Nanobody mutations against an ArsR family regulator

The target is an ArsR family transcriptional regulator from Agreia sp. VKM Ac-1783.

Target sequence: MNDEIDRIFHALADATRRDIVRRAITDGHSVTSLAEHYDMSFAAVQKHVQVLERALLVTKERRGREQLVRGRVDTIGRAATLLQAYEQIWAQRALHIDEILAEDTPKEQS

Starting nanobody, numbered sequentially along the chain: EVQLVESGGGLVQPGGSLRLSCAASGRTFSAFIMAWFRQAPGQEREFVAGILLFLDADLYADSVRGRFTNSRDNSKNTLYLQMNSLRAEDTAVYYCAANSLLSGDYSLSDSNFDYWGQGTLVTVSS

Here is the predicted structure of the unmutated complex.
């Protein structure tokens, strides 16, 4: 099923959520710690984290009395793999255009 | 396809600093993670630090977190590793590595990295 991929790209379509994932990949953060970086309410940041969690882009890990949000590299990898497939198709089409243009160029003749 | 060249290794006293460089060249870089690994004598190669290129996210092994810092040169396709507060246990050959998305395995195991530099020796000794 492609529901997981749809959730991943939906979650990543927001600049704040991309920044949250980037920070959470580097180190674990409480929602309170994350909220310090954004000009928005704690509740708004919490909602962003919930969207990311449903997409499996982050998980919550218990450390002492805190819940830390940590990013999941494997989930990012799945999104990156799809985008790289599109990039490869585009690169192949660019090579074909170059080949077509080279065929239209007269070959060296005496 | 991708060539990686490390530099910056050397001899340094405990508590000192070094900066390693990894210059990448070749066709358009399509790596998922560009990373530093290290190998001490008699040990397996271990992940040290890296960058997840898709999001510019830094990754660190717990043993170096807070002491080592990634940085990047946008104009040179170069990854740097700033190593501060060096300890004798940091003595190792340091390798630059890159994985590709082709493997489908995104763990930080050295077996998932396709491209490797030659290594640069870091010795931390009084």
């Amino acid at each position: 099923m492609n529901d997981e991929i749809d959730r991943i790209f939906h979650a990543l379509a927001d600049a704040t959520r991309r920044d949250i994932v980037r920070r959470a990949i580097t180190d674990g953060h409480s929602v309170t710690s994350l909220a310090e970086h954004y000009d928005m309410s704690f509740a708004a940041v919490q909602k962003h984290v919930q969207v990311l969690e449903r997409a499996l882009l982050v998980t919550k890990e218990r450390r002492g009395r805190e819940q830390l949000v940590r990013g999941r590299v494997d989930t990012i990898g799945r999104a990156a793999t799809l985008l790289q497939a599109y990039e490869q198709i585009w690169a192949q089409r660019a090579l074909h255009i170059d080949e077509i243009l080279a065929e239209d160029t007269p070959k060296e003749q005496s | 396809e991708v060539q990686l060249v490390e530099s910056g290794g050397g001899l340094v006293q405990p508590g000192g600093s070094l900066r390693l460089s990894c210059a990448a060249s070749g066709r358009t870089f399509s790596a998922f993670i560009m990373a530093w690994f290290r190998q001490a004598p008699g040990q397996e190669r271990e992940f040290v630090a890296g960058i997840l290129l898709f999001l510019d996210a830094d990754l660190y092994a717990d043993s170096v977190r807070g002491r080592f810092t990634n940085s990047r040169d946008n104009s040179k396709n170069t990854l740097y590793l700033q190593m501060n507060s060096l300890r004798a246990e940091d003595t190792a050959v340091y390798y630059c590595a890159a994985n590709s998305l082709l493997s489908g395995d995104y763990s930080l195991s050295d077996s998932n990295f396709d491209y490797w530099g030659q290594g640069t020796l870091v010795t931390v000794s009084s």

Every structure and effect on binding here is a computational prediction, not a measurement.

1. Q: Would the variant with serine in place of Phe29 and proline in place of Leu101 be a stronger or a weaker candidate for binding?
A: Stronger, the prediction suggests. In CDR3, Pro101 keeps leucine's packing on target Ala80 and Gln84 and adds a backbone hydrogen bond to Thr81, while the binder's Leu102 now meets Gln84. In CDR1, Ser29 grazes Gln84, where phenylalanine had no steady contact. Proline may brace its loop, though neither mutation is tested alone. This becomes the running best.

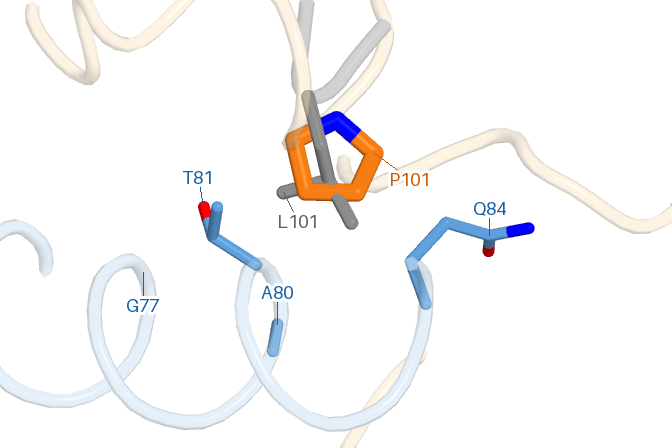
Proline in place of Leu101 beside target Gly77, Ala80, Thr81 and Gln84, with the old side chain gray, the new orange and the target blue. In every panel, a dashed line is a polar contact in that particular model; only those that persist from model to model count as bonds in the text.

2. Q: Where does the variant with aspartate in place of Ser29 and leucine in place of Asp58 stand relative to the running best?
A: About level in predicted binding, so it is not kept. Position 58 in CDR2 bonds to target Thr26 through its backbone, which leucine preserves. Asp29 puts a negative charge near target Glu87, perhaps offset by a new salt bridge from the binder's Arg27 to that glutamate.

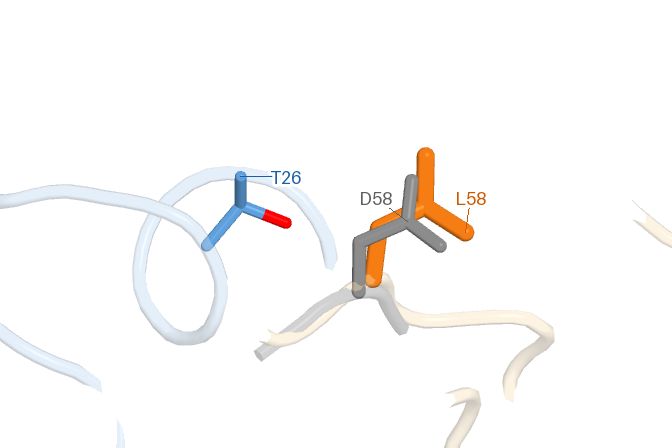
Leucine in place of Asp58, with target Thr26.

3. Q: Would isoleucine in place of Phe32, with serine in place of Pro101, bind less well than the running best?
A: Yes, less well, as modelled. The CDR1 phenylalanine covers target Val73, Ile76, Gly77 and Ala80, a nonpolar patch suited to a broad ring, whereas isoleucine reaches only Ala80 and Gln84. Ser101 makes no steady contact, and the binder's Phe54 leaves target Ile76. Either mutation could be responsible.

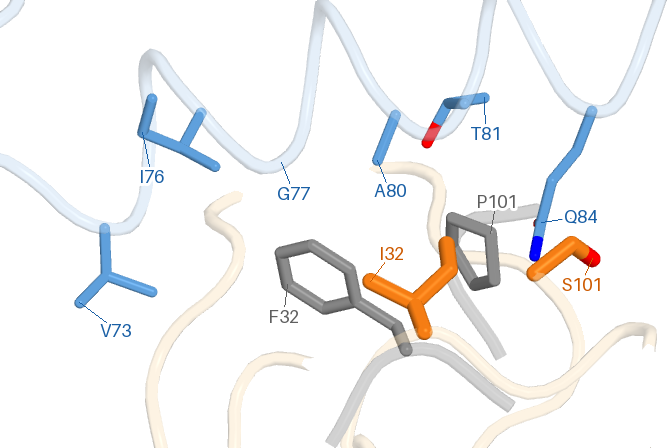
Isoleucine in place of Phe32 and serine in place of Pro101, with target Val73, Ile76, Gly77, Ala80, Thr81 and Gln84.

4. Q: Does asparagine in place of Asp58, with aspartate in place of Ser109, favour or disfavour binding?
A: Neither, by prediction, and the running best stays. The backbone bond to target Thr26 again survives, suggesting that side chain 58 matters little. Position 109 in CDR3 has no steady contact before or after.

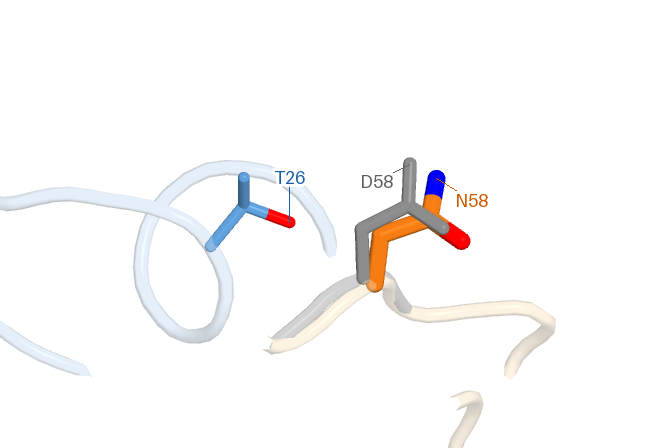
Asparagine in place of Asp58, with target Thr26.

5. Q: Would lysine in place of Leu55 and serine in place of Pro101 make a stronger or a weaker candidate?
A: Far weaker, it seems, with no reliable binding arrangement predicted. Leu55 in CDR2 rests against target Arg18, Val21 and Ile76. Lysine would bring positive charge to nonpolar side chains beside an arginine, a plausible mismatch, although Pro101's contacts are sacrificed too.

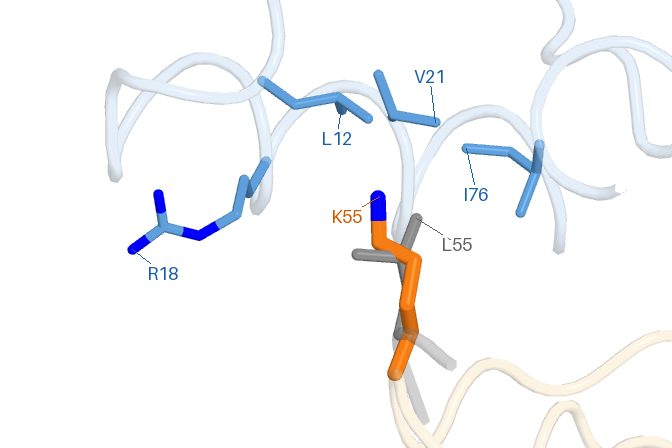
Lysine in place of Leu55, overlaid on the earlier design's pose, with target Leu12, Arg18, Val21 and Ile76.

6. Q: Where do valine in place of Ala31 and serine in place of Asn112 leave the design relative to the running best?
A: Ahead in predicted binding. Neither position, in CDR1 and CDR3 respectively, steadily touches the target before or after, so their contacts do not explain the gain. The binder's Ser29 acquires a hydrogen bond to target Glu87, possibly through a shift in its loop. Both mutations join the running best.

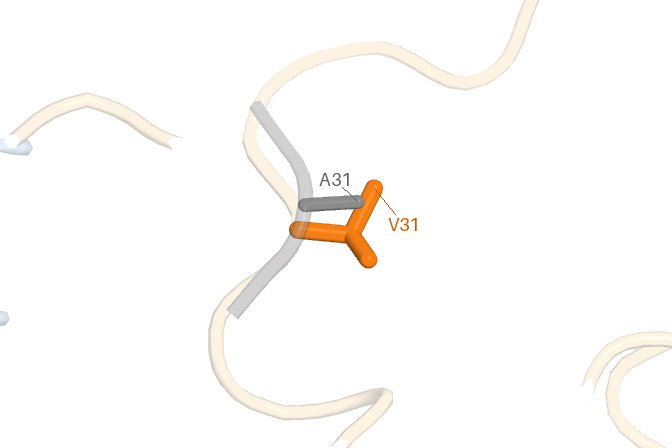
Valine in place of Ala31, with no target residue near enough to draw.

7. Q: Would leucine in place of Pro101, with phenylalanine in place of Tyr106, bind less well than the running best?
A: Yes, it is expected to. Tyr106 in CDR3 lies against target Asp74, Gly77 and Arg78, hydrogen bonding to Thr81 and the Gly77 backbone. Phenylalanine, lacking the hydroxyl, loses those bonds and the Arg78 contact. Leu101 also lets go of Thr81, so weaker anchoring there may explain the decline.

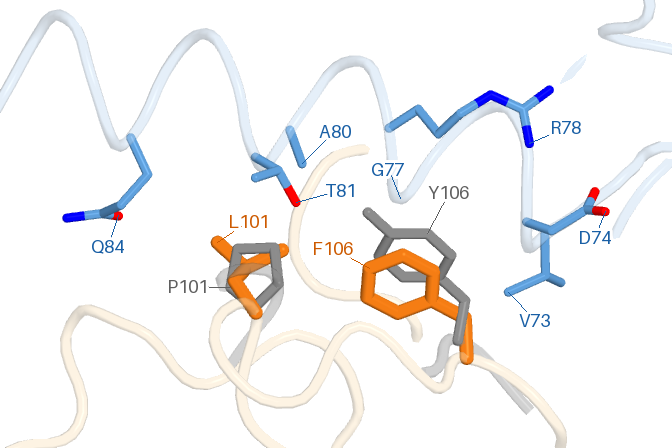
Phenylalanine in place of Tyr106 and leucine in place of Pro101, with target Val73, Asp74, Gly77, Arg78, Ala80, Thr81 and Gln84.

8. Q: Does asparagine in place of Arg27, with proline in place of Leu55, favour or disfavour binding?
A: It strongly disfavours predicted binding. Asn27 in CDR1 loses arginine's faint contact with target Gln84 and Gln88. Pro55 keeps target Ile76 but trades Arg18 and Val21 for Arg22 and Ile25, while the binder's Phe54 slips off Ile76 and Ala80. Proline's constrained backbone may distort CDR2.

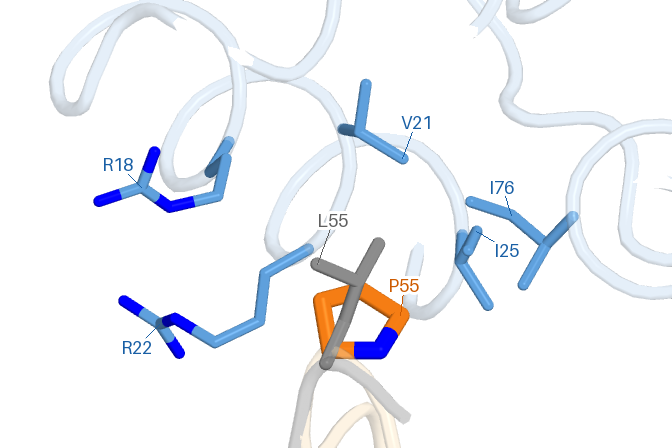
Proline in place of Leu55, with target Arg18, Val21, Arg22, Ile25 and Ile76.

9. Q: Would aspartate in place of Ser29 and tryptophan in place of Tyr106 make a stronger or a weaker candidate?
A: Weaker, as computed. Tryptophan still covers target Asp74, Gly77 and Arg78 but makes none of tyrosine's hydrogen bonds, and Asp29 loses serine's bond to target Glu87. Aromatic bulk apparently cannot make up for these polar contacts.

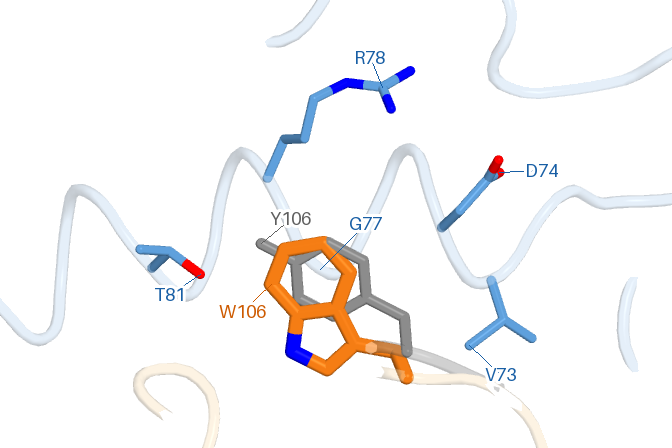
Tryptophan in place of Tyr106, with target Val73, Asp74, Gly77, Arg78 and Thr81.

10. Q: Where does the variant with valine in place of Leu52 and serine in place of Leu59 stand against the running best?
A: Far behind in predicted binding. Both CDR2 side chains shrink: Val52 keeps target Val73 but misses Ile76, and Ser59 gives up Ile25. The binder's framework Tyr60 also leaves target Thr26. These nonpolar surfaces probably need leucine's reach.

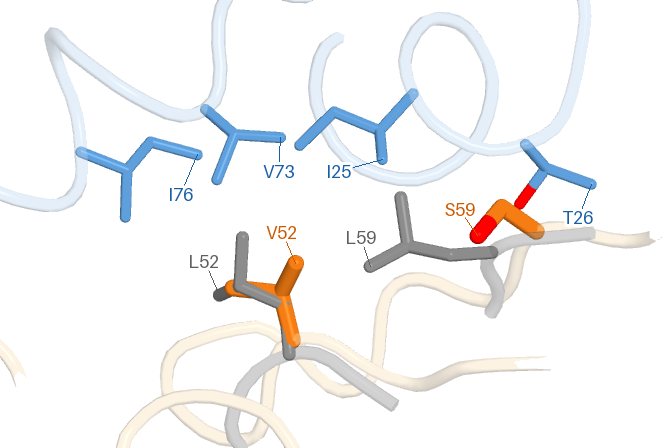
Valine in place of Leu52 and serine in place of Leu59, with target Ile25, Thr26, Val73 and Ile76.

11. Q: Would alanine in place of Pro101, with lysine in place of Tyr106, bind less well than the running best?
A: Yes, according to the prediction. Alanine retains most of proline's contacts, including the backbone bond to target Thr81. Lysine touches only target Gly77 and forms no hydrogen bond, making the missing tyrosine the likelier cause.

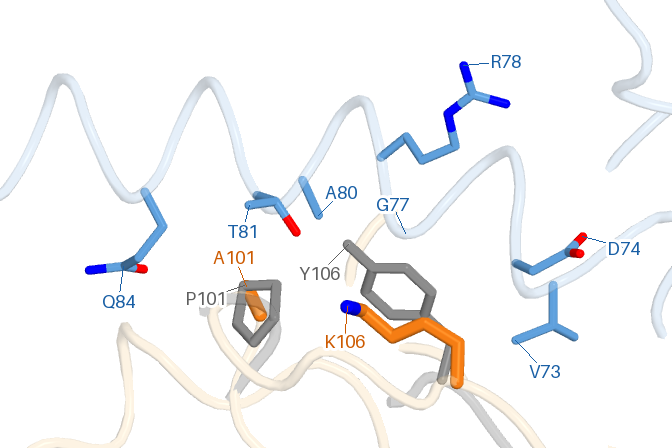
Lysine in place of Tyr106 and alanine in place of Pro101, with target Val73, Asp74, Gly77, Arg78, Ala80, Thr81 and Gln84.

12. Q: Does asparagine in place of Asp56, with arginine in place of Ala57, favour or disfavour binding?
A: It heavily disfavours modelled binding, leaving no dependable pose. In CDR2, Asp56 skims target Arg22, and Ala57 nestles against Arg22 and Ile25. Removing a negative charge and adding a bulky positive one could both crowd and repel that arginine.

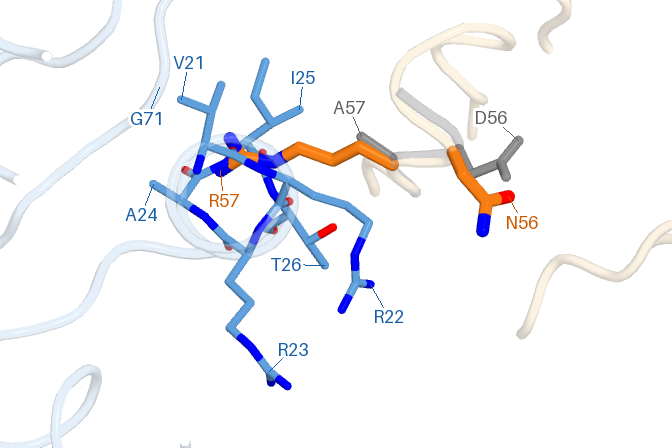
Arginine in place of Ala57 and asparagine in place of Asp56, overlaid on the earlier pose, with target Val21 through Thr26 and Gly71.

13. Q: Would glycine in place of Pro101 and arginine in place of Tyr106 make a stronger or a weaker candidate?
A: Much weaker, the prediction indicates. Arginine reproduces tyrosine's hydrogen bonds to target Gly77 and Thr81, so those alone seem insufficient. It misses Arg78, Gly101 only brushes Thr81 and Gln84, and the binder's Phe32 and Leu52 leave target Val73. Flexible glycine may loosen the fit.

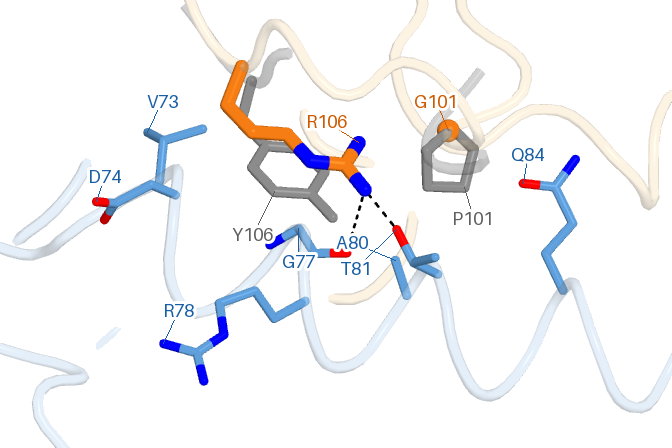
Arginine in place of Tyr106 and glycine in place of Pro101, with target Val73, Asp74, Gly77, Arg78, Ala80, Thr81 and Gln84.

14. Q: Where do lysine in place of Tyr106 and proline in place of Asp110 leave the design relative to the running best?
A: Behind in expected binding. Lysine meets target Asp74 and Gly77 but loses Arg78 and the hydrogen bonds, this time with Pro101 intact. Position 110 in CDR3 has no steady contact either way, which points toward the lost tyrosine, though proline could affect the loop.

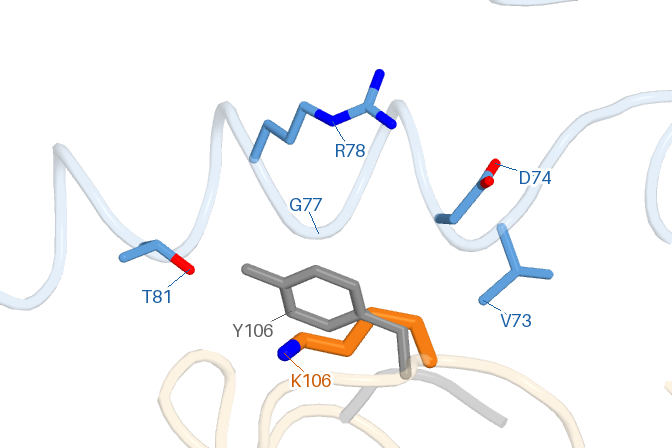
Lysine in place of Tyr106, with target Val73, Asp74, Gly77, Arg78 and Thr81.

15. Q: Would asparagine in place of Ser30, with alanine in place of Tyr106, bind less well than the running best?
A: Yes, less well, as computed. Asn30 in CDR1 turns a glancing contact with target Gln84 into packing and a hydrogen bond. That apparently cannot compensate for Ala106, which merely grazes target Asp74, and for the lost bond between the binder's Ser29 and target Glu87.

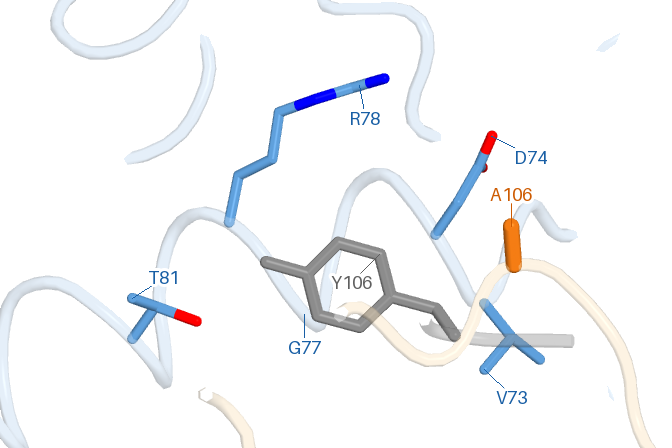
Alanine in place of Tyr106, with target Val73, Asp74, Gly77, Arg78 and Thr81.

16. Q: Does arginine in place of Ser29, with serine in place of Leu59, favour or disfavour binding?
A: It greatly disfavours predicted binding. Despite its opposite charge, arginine hardly reaches target Glu87 and loses serine's hydrogen bond. Ser59 again abandons target Ile25, while the binder's Tyr60 leaves Thr26 and its Phe54 leaves Ala80 and Leu83. Both Ser59 variants fare very poorly, implicating that mutation without isolating it.

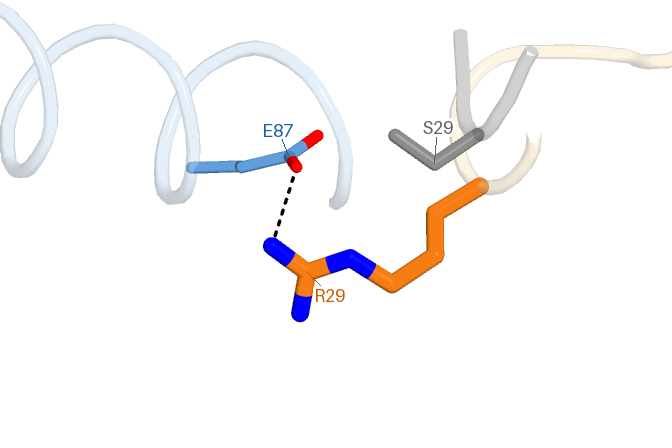
Arginine in place of Ser29, with target Glu87.

The overall best is variant 6, carrying Ser29, Val31, Pro101 and Ser112. It is predicted to bind far better than the start, with moderate confidence in its interface.

Final sequence: EVQLVESGGGLVQPGGSLRLSCAASGRTSSVFIMAWFRQAPGQEREFVAGILLFLDADLYADSVRGRFTNSRDNSKNTLYLQMNSLRAEDTAVYYCAANSPLSGDYSLSDSSFDYWGQGTLVTVSS

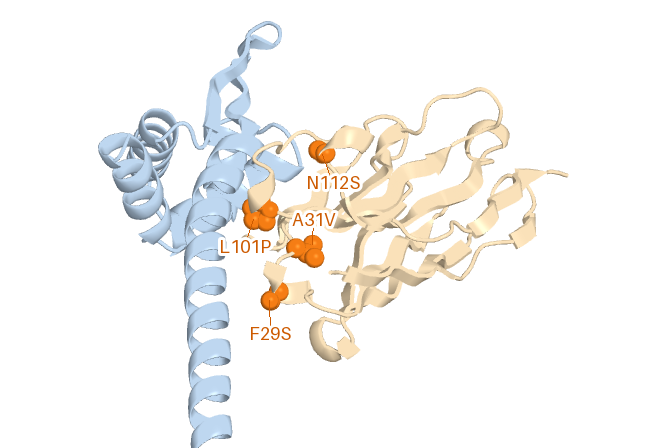
The final complex, with the target pale blue, the binder pale orange and side chains that differ from the start as orange spheres.

Against this target, the predictions favour broad nonpolar coverage: binder Phe32, Leu52 and Phe54 around target Ile76, Leu55 against Val21, and Leu59 on Ile25, with a small Ala57 beside Arg22. Along the target helix bearing Thr81, they favour a compact Pro101, Tyr106 for its combination of ring and hydroxyl, and Ser29 hydrogen bonding to Glu87. Binder position 58 tolerates change because it binds through its backbone. Although the mutations all come in pairs, the predictions argue against shortening the CDR2 leucines, putting positive charge at 55 or 57, using proline at 55 or glycine at 101, and replacing Tyr106.